Supplementary Note: Sequence changes in an antibody Fv modelled against VP5

The target is VP5; the chain shown may be only one domain of it.

VP5 sequence: MKIYTIYDRKGEIMAPPFPAVNNALAIRQFQFLCTRPGSVEQPNTLHDCPEDFALYYIGEFDDKTMKYTENYPATLLSSALDYVSVKE

The binder is an antibody Fv of 225 residues, a heavy variable domain paired with a light one.

Starting Fv sequence: VH: EVQLVESGGGLVKPGGSLKLSCAASGFTISSYRMSWVRQTPEKRLEWVAMITPGRGNTYYPDSVKGRFTISRDNAKNTLYLQMSSLRSEDTAMYYCARYNSDQGFDYWGQGTLVTVSA VL: DIQMTQSPASQSASLGESVTITCLASQTILFLLAWYQQKPGKSPQLLIYAAAKLADGVPSRFSGSGSGTKFSFKISSLQAEDFVSYYCQQYSGLYLTFGGGTKLEIK

Binder residues carry the prefix H: or L:, target residues carry none, and every chain is numbered sequentially from its first residue. Structures and outcomes alike are computed, not measured: each change in binding reflects how a structure prediction model scores the variant's interface.

In the starting model, the heavy chain faces the strand around Leu76 and Leu77 and the neighbouring segment from Leu81 to Val86. H:Arg33 forms a salt bridge with Asp82, while H:Asn57 and H:Tyr59 hydrogen-bond to the backbone of Leu81. The light chain covers a more aromatic surface: L:Phe31 packs against Tyr56, Tyr72, Pro73 and Ala74, and L:Leu30 against Tyr7. Each candidate below is compared with the parent, meaning the best design so far.

Candidate 1. The mutation is H:S101Y, in CDR-H3. In the parent, H:Ser101 hydrogen-bonds to the backbone of Leu76 and Leu77 and packs on Leu76. Carrying H:S101Y, the complex is predicted to be about as stable as the parent, which is retained. H:Tyr101 packs across Leu76, Leu77, Ser78, Ser79 and Asp82 and hydrogen-bonds to Asp82, but H:Asp102 loses its hydrogen bond to the Leu76 backbone. The larger aromatic contact may simply offset the lost polar ones.

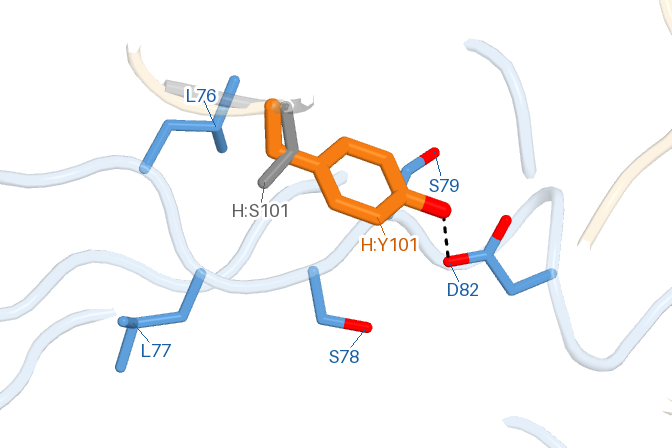
Close-up of H:S101Y with target residues Leu76, Leu77, Ser78, Ser79 and Asp82; the old side chain is gray, the new one orange and the target blue. Throughout, dashed lines are the polar contacts of just the one model drawn; the description keeps to bonds found in a majority of the models.

Candidate 2. The mutation is H:D102T, next along CDR-H3. H:Asp102 packs on Thr75 and hydrogen-bonds to the backbone of Leu76. With H:D102T in place, predicted binding falls sharply, and the parent stands. The model does not place H:Thr102 reliably, so there are no new contacts to read and the cause stays open.

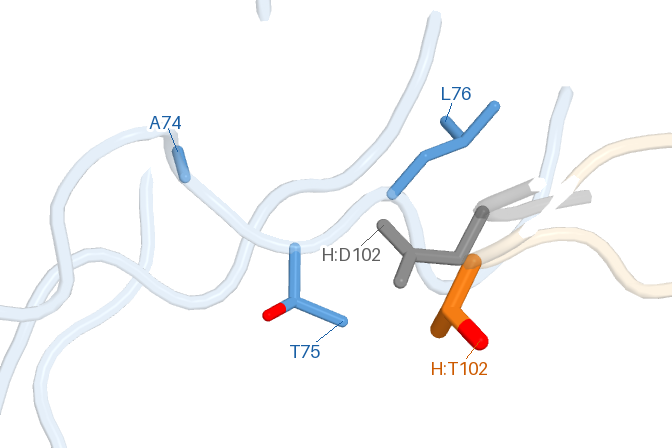
Close-up of H:D102T with target residues Ala74, Thr75 and Leu76.

Candidate 3. Four heavy-chain mutations are combined: H:P53D + H:N57R + H:Y59L in CDR-H2 and H:S101P in CDR-H3. H:Pro53 makes only marginal contact with Asp82. H:Asn57 hydrogen-bonds to Ser85 and the Leu81 backbone, H:Tyr59 bonds to that same backbone and packs on Leu81 and Val86, and H:Ser101 holds the Leu76–Leu77 backbone. If this set is introduced into the binder, binding is expected to weaken; the parent is kept. None of the four new residues is confidently positioned. Leucine and proline side chains cannot hydrogen-bond, which may contribute, but the four effects are not separable.

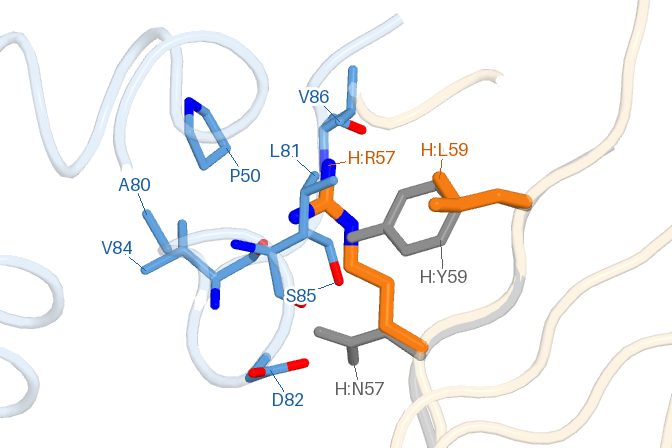
Close-up of H:N57R and H:Y59L, the variant laid onto the earlier design's pose, with target residues Pro50, Ala80, Leu81, Asp82, Val84, Ser85 and Val86.

Candidate 4. The mutations are H:R55T in CDR-H2 + L:L32N in CDR-L1 + L:A52R in CDR-L2 + L:L94D in CDR-L3. H:Arg55 hydrogen-bonds to the Tyr83 backbone, L:Leu32 packs on Tyr56 and Leu76, L:Ala52 has no lasting contact, and L:Leu94 packs on Leu81. For binding to the target, the combination is predicted to be beneficial, and it becomes the parent. L:Asp94 now forms a salt bridge with Arg9, hydrogen-bonds to Ser79 and still packs on Leu81. L:Asn32 hydrogen-bonds to Tyr56, L:Arg52 packs on Tyr72 and Pro73, and H:Thr55 bonds to the Asp82 backbone. The new charge pairing with Arg9 is a plausible contributor, though the gain belongs to the set.

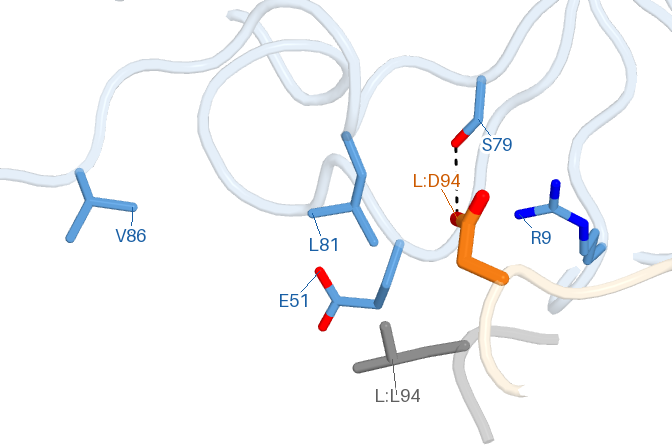
Close-up of L:L94D with target residues Arg9, Glu51, Ser79, Leu81 and Val86.

Candidate 5. The mutations are H:T55K + H:D102Y + L:L30F + L:D94V. In the parent, H:Thr55 bonds to the Asp82 backbone, H:Asp102 packs on Thr75, L:Leu30 packs on Tyr7, and L:Asp94 engages Arg9, Ser79 and Leu81. The predicted binding call for the set is a loss, so the parent remains. H:Lys55 finds no steady partner, H:Tyr102 turns to Asn23 and Leu77, and L:Phe30 packs on Tyr56. L:Val94 keeps only Leu81; being uncharged, it cannot pair with Arg9, a likely part of the cost.

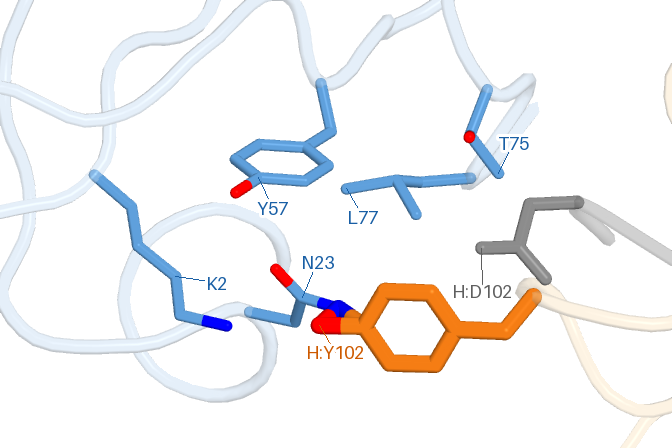
Close-up of H:D102Y, the old binder laid onto the new pose, with target residues Lys2, Asn23, Tyr57, Thr75 and Leu77.

Candidate 6. The mutations are H:R33K in CDR-H1 + L:L30M in CDR-L1. H:Arg33 forms the salt bridge with Asp82, and L:Leu30 packs on Tyr7. Compared with the parent, H:R33K + L:L30M is predicted to reduce affinity for the target, and it is not carried forward. Yet H:Lys33 keeps the salt bridge and L:Met30 packs on both Tyr7 and Tyr56. The contacts do not explain the drop.

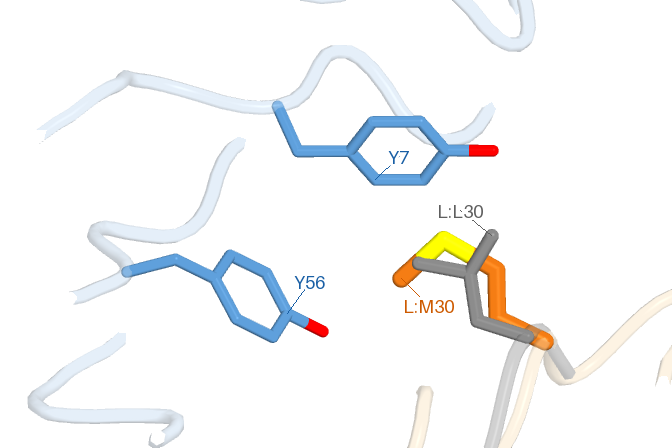
Close-up of L:L30M with target residues Tyr7 and Tyr56.

Candidate 7. The mutation is H:T55H, in CDR-H2, where H:Thr55 hydrogen-bonds to the Asp82 backbone. Carrying H:T55H, the complex is predicted to be about as stable as the parent, which stays in place. H:His55 makes no steady contact, and L:Tyr91 stops packing on Leu76. The hydrogen bond at position 55 therefore seems to contribute little.

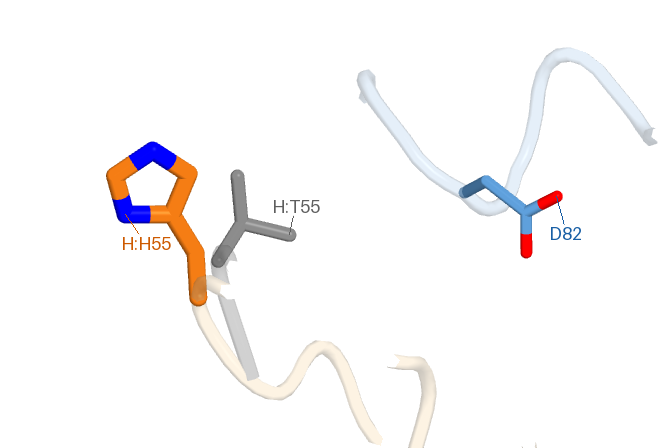
Close-up of H:T55H with target residue Asp82.

Candidate 8. The mutations are H:S101D in CDR-H3 + L:R52A in CDR-L2. H:Ser101 hydrogen-bonds to the backbone of Leu76 and Leu77; L:Arg52 packs on Tyr72 and Pro73. With both in place, predicted binding falls far below the parent, which is retained. H:Asp101 sits close to the like-charged Asp82, L:Ala52 reaches nothing steadily, and L:Lys53 loses its bond to the Pro73 backbone. Repulsion between the two acids is a likely factor, but the pair is not separated.

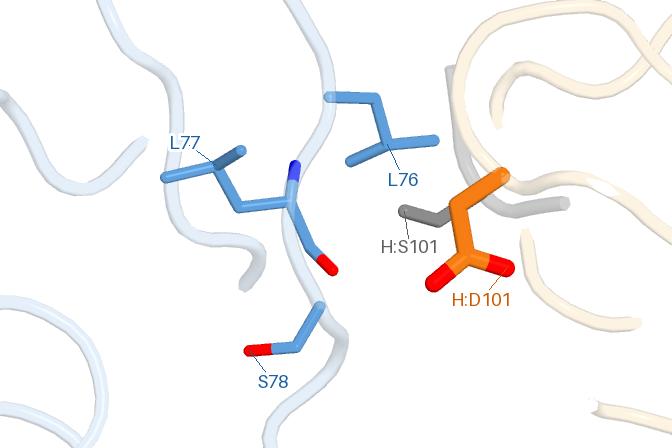
Close-up of H:S101D with target residues Leu76, Leu77 and Ser78.

Candidate 9. The mutation is H:D102V, at the CDR-H3 position where H:Asp102 packs on Thr75. If H:D102V is introduced into the binder, binding is expected to weaken severely, and the parent is unchanged. H:Val102 has no dependable placement. Valine's side chain is nonpolar, which may suit this position poorly.

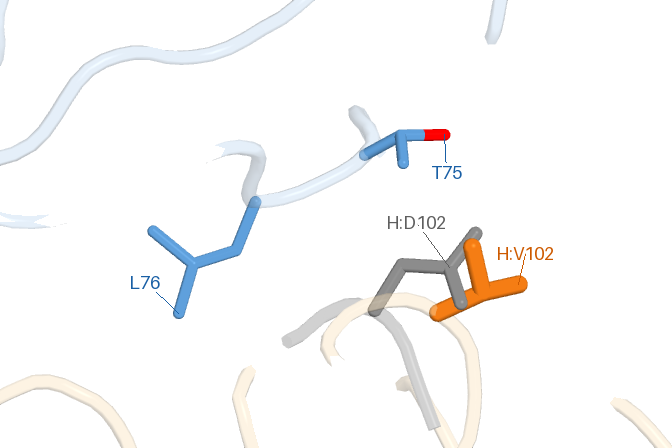
Close-up of H:D102V with target residues Thr75 and Leu76.

Candidate 10. The mutations are H:R33S + H:D102Q + L:A50Y + L:Y91I. H:Arg33 pairs with Asp82, H:Asp102 packs on Thr75, L:Ala50 in CDR-L2 packs on Pro73, and L:Tyr91 in CDR-L3 packs on Leu76. For binding to the target, the set is predicted to be strongly detrimental, and the parent holds. No replacement is placed with confidence. Serine carries no charge to answer Asp82, one probable cause among four changes.

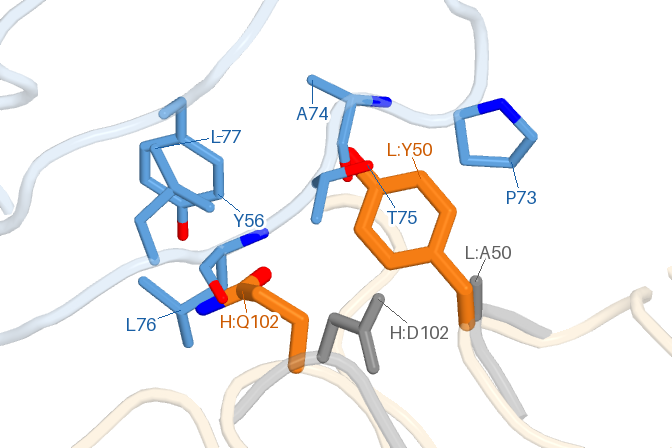
Close-up of H:D102Q and L:A50Y, the variant laid onto the earlier design's pose, with target residues Tyr56, Pro73, Ala74, Thr75, Leu76 and Leu77.

Candidate 11. The mutation is L:F31I, in CDR-L1. L:Phe31 packs on Tyr56, Tyr72, Pro73 and Ala74. The predicted binding call for L:F31I is a large loss, and the parent is kept. L:Ile31 is not reliably posed. Isoleucine is smaller and lacks an aromatic ring, so it probably fills this tyrosine- and proline-lined patch less well.

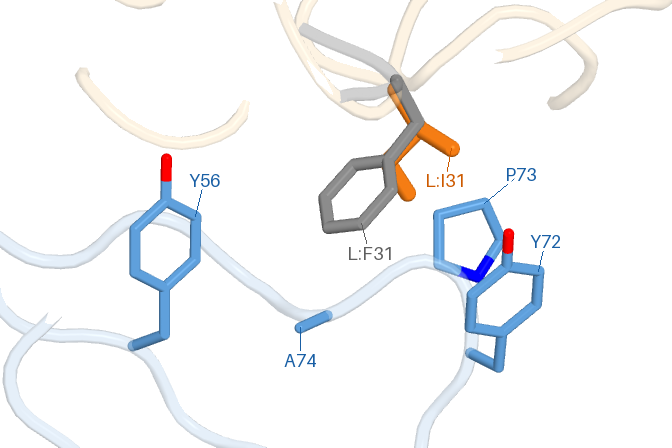
Close-up of L:F31I, the variant laid onto the earlier design's pose, with target residues Tyr56, Tyr72, Pro73 and Ala74.

Candidate 12. The mutation is L:S92W, in CDR-L3, where the backbone of L:Ser92 hydrogen-bonds to Arg9. Compared with the parent, L:S92W is predicted to enhance affinity for the target, and it becomes the new parent. The backbone bond persists while the L:Trp92 side chain packs on Tyr7 and Arg9. Nearby, L:Tyr95 gains a hydrogen bond to Glu51, and H:Asn57 now packs on Ser85. The broad aromatic surface added beside Tyr7 and Arg9 likely accounts for much of the gain.

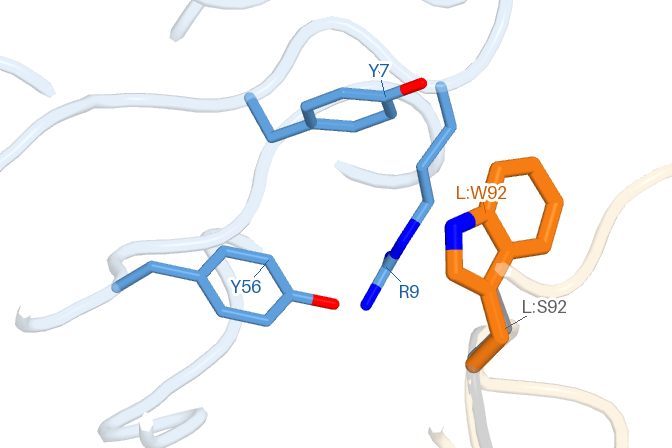
Close-up of L:S92W with target residues Tyr7, Arg9 and Tyr56.

Candidate 13. The mutations are H:R33H + H:Y59W + L:F31V + L:D94Q. These replace the salt bridge to Asp82, the packing on Leu81, the aromatic contact with Tyr56, Tyr72, Pro73 and Ala74, and the L:Asp94 contacts with Arg9, Ser79 and Leu81. Carrying all four, the complex is predicted to be far less stable than the parent, which remains. None of the new side chains has a trustworthy position. Neutral glutamine cannot replace aspartate's charge opposite Arg9, a possible contributor within a set that cannot be untangled.

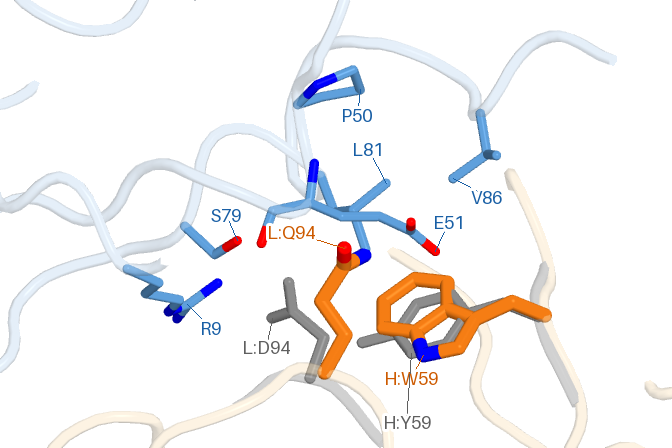
Close-up of L:D94Q and H:Y59W, the variant laid onto the earlier design's pose, with target residues Arg9, Pro50, Glu51, Ser79, Leu81 and Val86.

Candidate 14. The mutation is L:W92I, in CDR-L3. L:Trp92 packs on Tyr7 and Arg9, and its backbone hydrogen-bonds to Arg9. With L:W92I in place, predicted binding falls, and the parent is retained. L:Ile92 still packs on both residues, but the backbone bond disappears, as do the L:Asp94–Arg9 salt bridge and the L:Tyr95–Glu51 hydrogen bond. The smaller, non-aromatic side chain probably supports this corner less well.

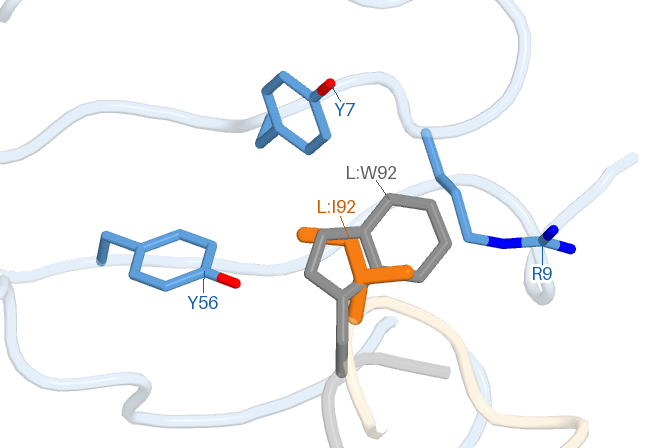
Close-up of L:W92I with target residues Tyr7, Arg9 and Tyr56.

Candidate 15. The mutations are H:N57S + H:S101Y + H:D102S + L:K53H. H:Asn57 bonds to Ser85 and the backbone of Leu81 and Val84, H:Ser101 to the backbone of Leu76 and Leu77; H:Asp102 packs on Thr75, and L:Lys53 only grazes Pro73 and Thr75. If the set is introduced into the binder, binding is expected to weaken, and the parent stands. H:Tyr101 spreads from Leu76 to Asp82 and L:His53 packs on Pro73, but H:Ser57 keeps only Ser85 and H:Ser102 has little contact. The shorter serine at position 57 may explain part of the loss.

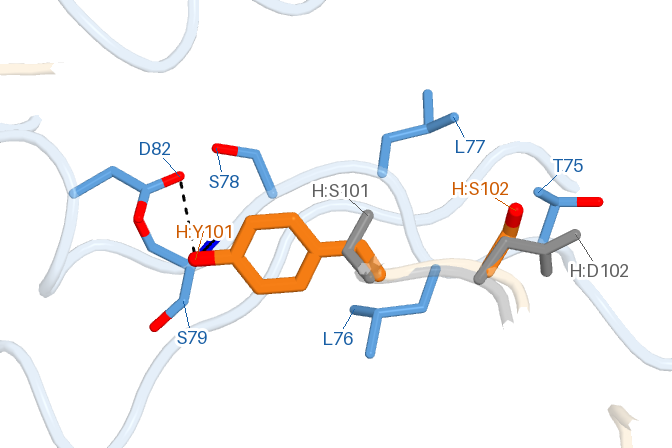
Close-up of H:S101Y and H:D102S with target residues Thr75, Leu76, Leu77, Ser78, Ser79 and Asp82.

Candidate 16. The mutation is L:F31W, in CDR-L1, where L:Phe31 packs on Tyr56, Tyr72, Pro73 and Ala74. For binding to the target, L:F31W is predicted to be detrimental, and the parent is unchanged. L:Trp31 keeps all four contacts and adds a hydrogen bond to Tyr72, so the contact pattern does not account for the loss; the bulkier ring may fit less comfortably.

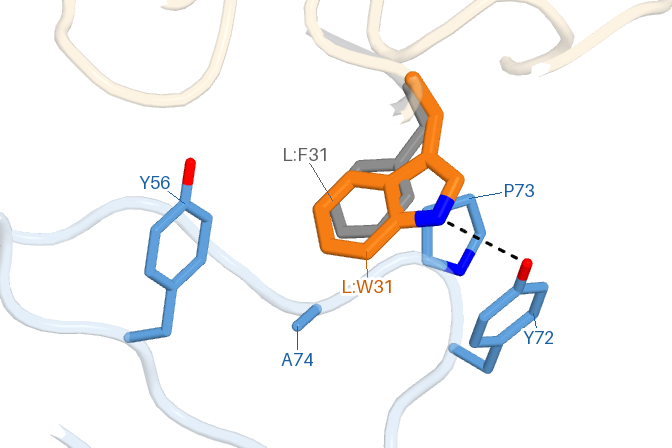
Close-up of L:F31W with target residues Tyr56, Tyr72, Pro73 and Ala74.

Candidate 17. The mutations are H:R33K in CDR-H1 + H:D102T in CDR-H3. H:Arg33 forms the salt bridge with Asp82, and H:Asp102 packs on Thr75. The predicted binding call for the pair is a gain, and it becomes the parent. H:Lys33 keeps the salt bridge and also packs on Asp82; H:Thr102 packs on Thr75 and hydrogen-bonds to the Leu76 backbone. H:Thr52 takes over the Asp82 backbone bond from H:Thr55, while H:Ser101 loses its bonds to Leu76 and Leu77. Replacing an acid with a neutral polar residue may help in this context, but the pair's effects are not isolated.

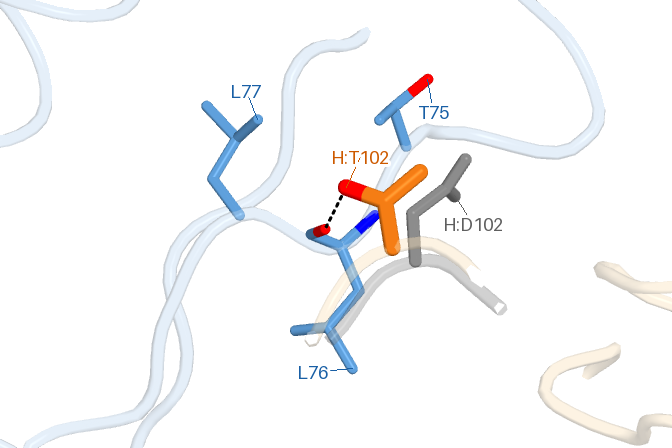
Close-up of H:D102T with target residues Thr75, Leu76 and Leu77.

The overall best design is therefore Candidate 17. It differs from the start by H:R33K + H:R55T + H:D102T + L:L32N + L:A52R + L:S92W + L:D94 in place of leucine, and is predicted to bind far more strongly than the start, through a confidently modelled interface.

Final Fv sequence: VH: EVQLVESGGGLVKPGGSLKLSCAASGFTISSYKMSWVRQTPEKRLEWVAMITPGTGNTYYPDSVKGRFTISRDNAKNTLYLQMSSLRSEDTAMYYCARYNSTQGFDYWGQGTLVTVSA VL: DIQMTQSPASQSASLGESVTITCLASQTILFNLAWYQQKPGKSPQLLIYAARKLADGVPSRFSGSGSGTKFSFKISSLQAEDFVSYYCQQYWGDYLTFGGGTKLEIK

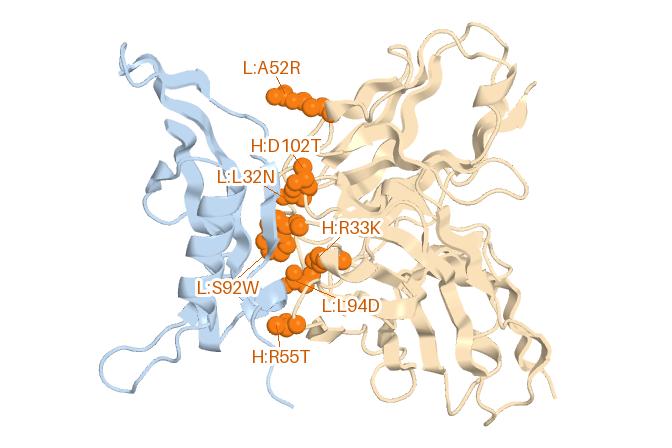
The whole final complex, with VP5 pale blue, the binder pale orange and the side chains that differ from the start shown as orange spheres.

What this target wants from a binder. The clearest light-chain lessons come from single mutations. The predictions favor phenylalanine at L:31, against Tyr56, Tyr72, Pro73 and Ala74: isoleucine is much worse and tryptophan also worse. They favor tryptophan at L:92, beside Tyr7 and Arg9, over both serine and isoleucine. At L:94, an acid facing Arg9 looks favorable, though aspartate arrives, and valine and glutamine are tried, only in combinations. L:Asn32 and L:Arg52 belong to an improving set, so their separate value is unproven.

On the heavy chain, the predictions favor a positive charge at H:33 opposite Asp82. Arginine and lysine both form the salt bridge, and which is better remains unsettled; serine and histidine appear only in losing sets. H:Asn57 and H:Tyr59 are best kept around Leu81 and Ser85, again on combined evidence. H:101 accepts serine or, when changed alone, tyrosine, but an acid there risks repulsion from Asp82. H:55 looks tolerant, since histidine alone changes little.

H:102 depends on context: threonine is much worse alone in the starting design, yet belongs to the final improving pair. Valine there is best avoided. More broadly, the predictions favor aromatic packing on the light-chain side, charges that complement Arg9 and Asp82, and caution in altering several contact residues at once.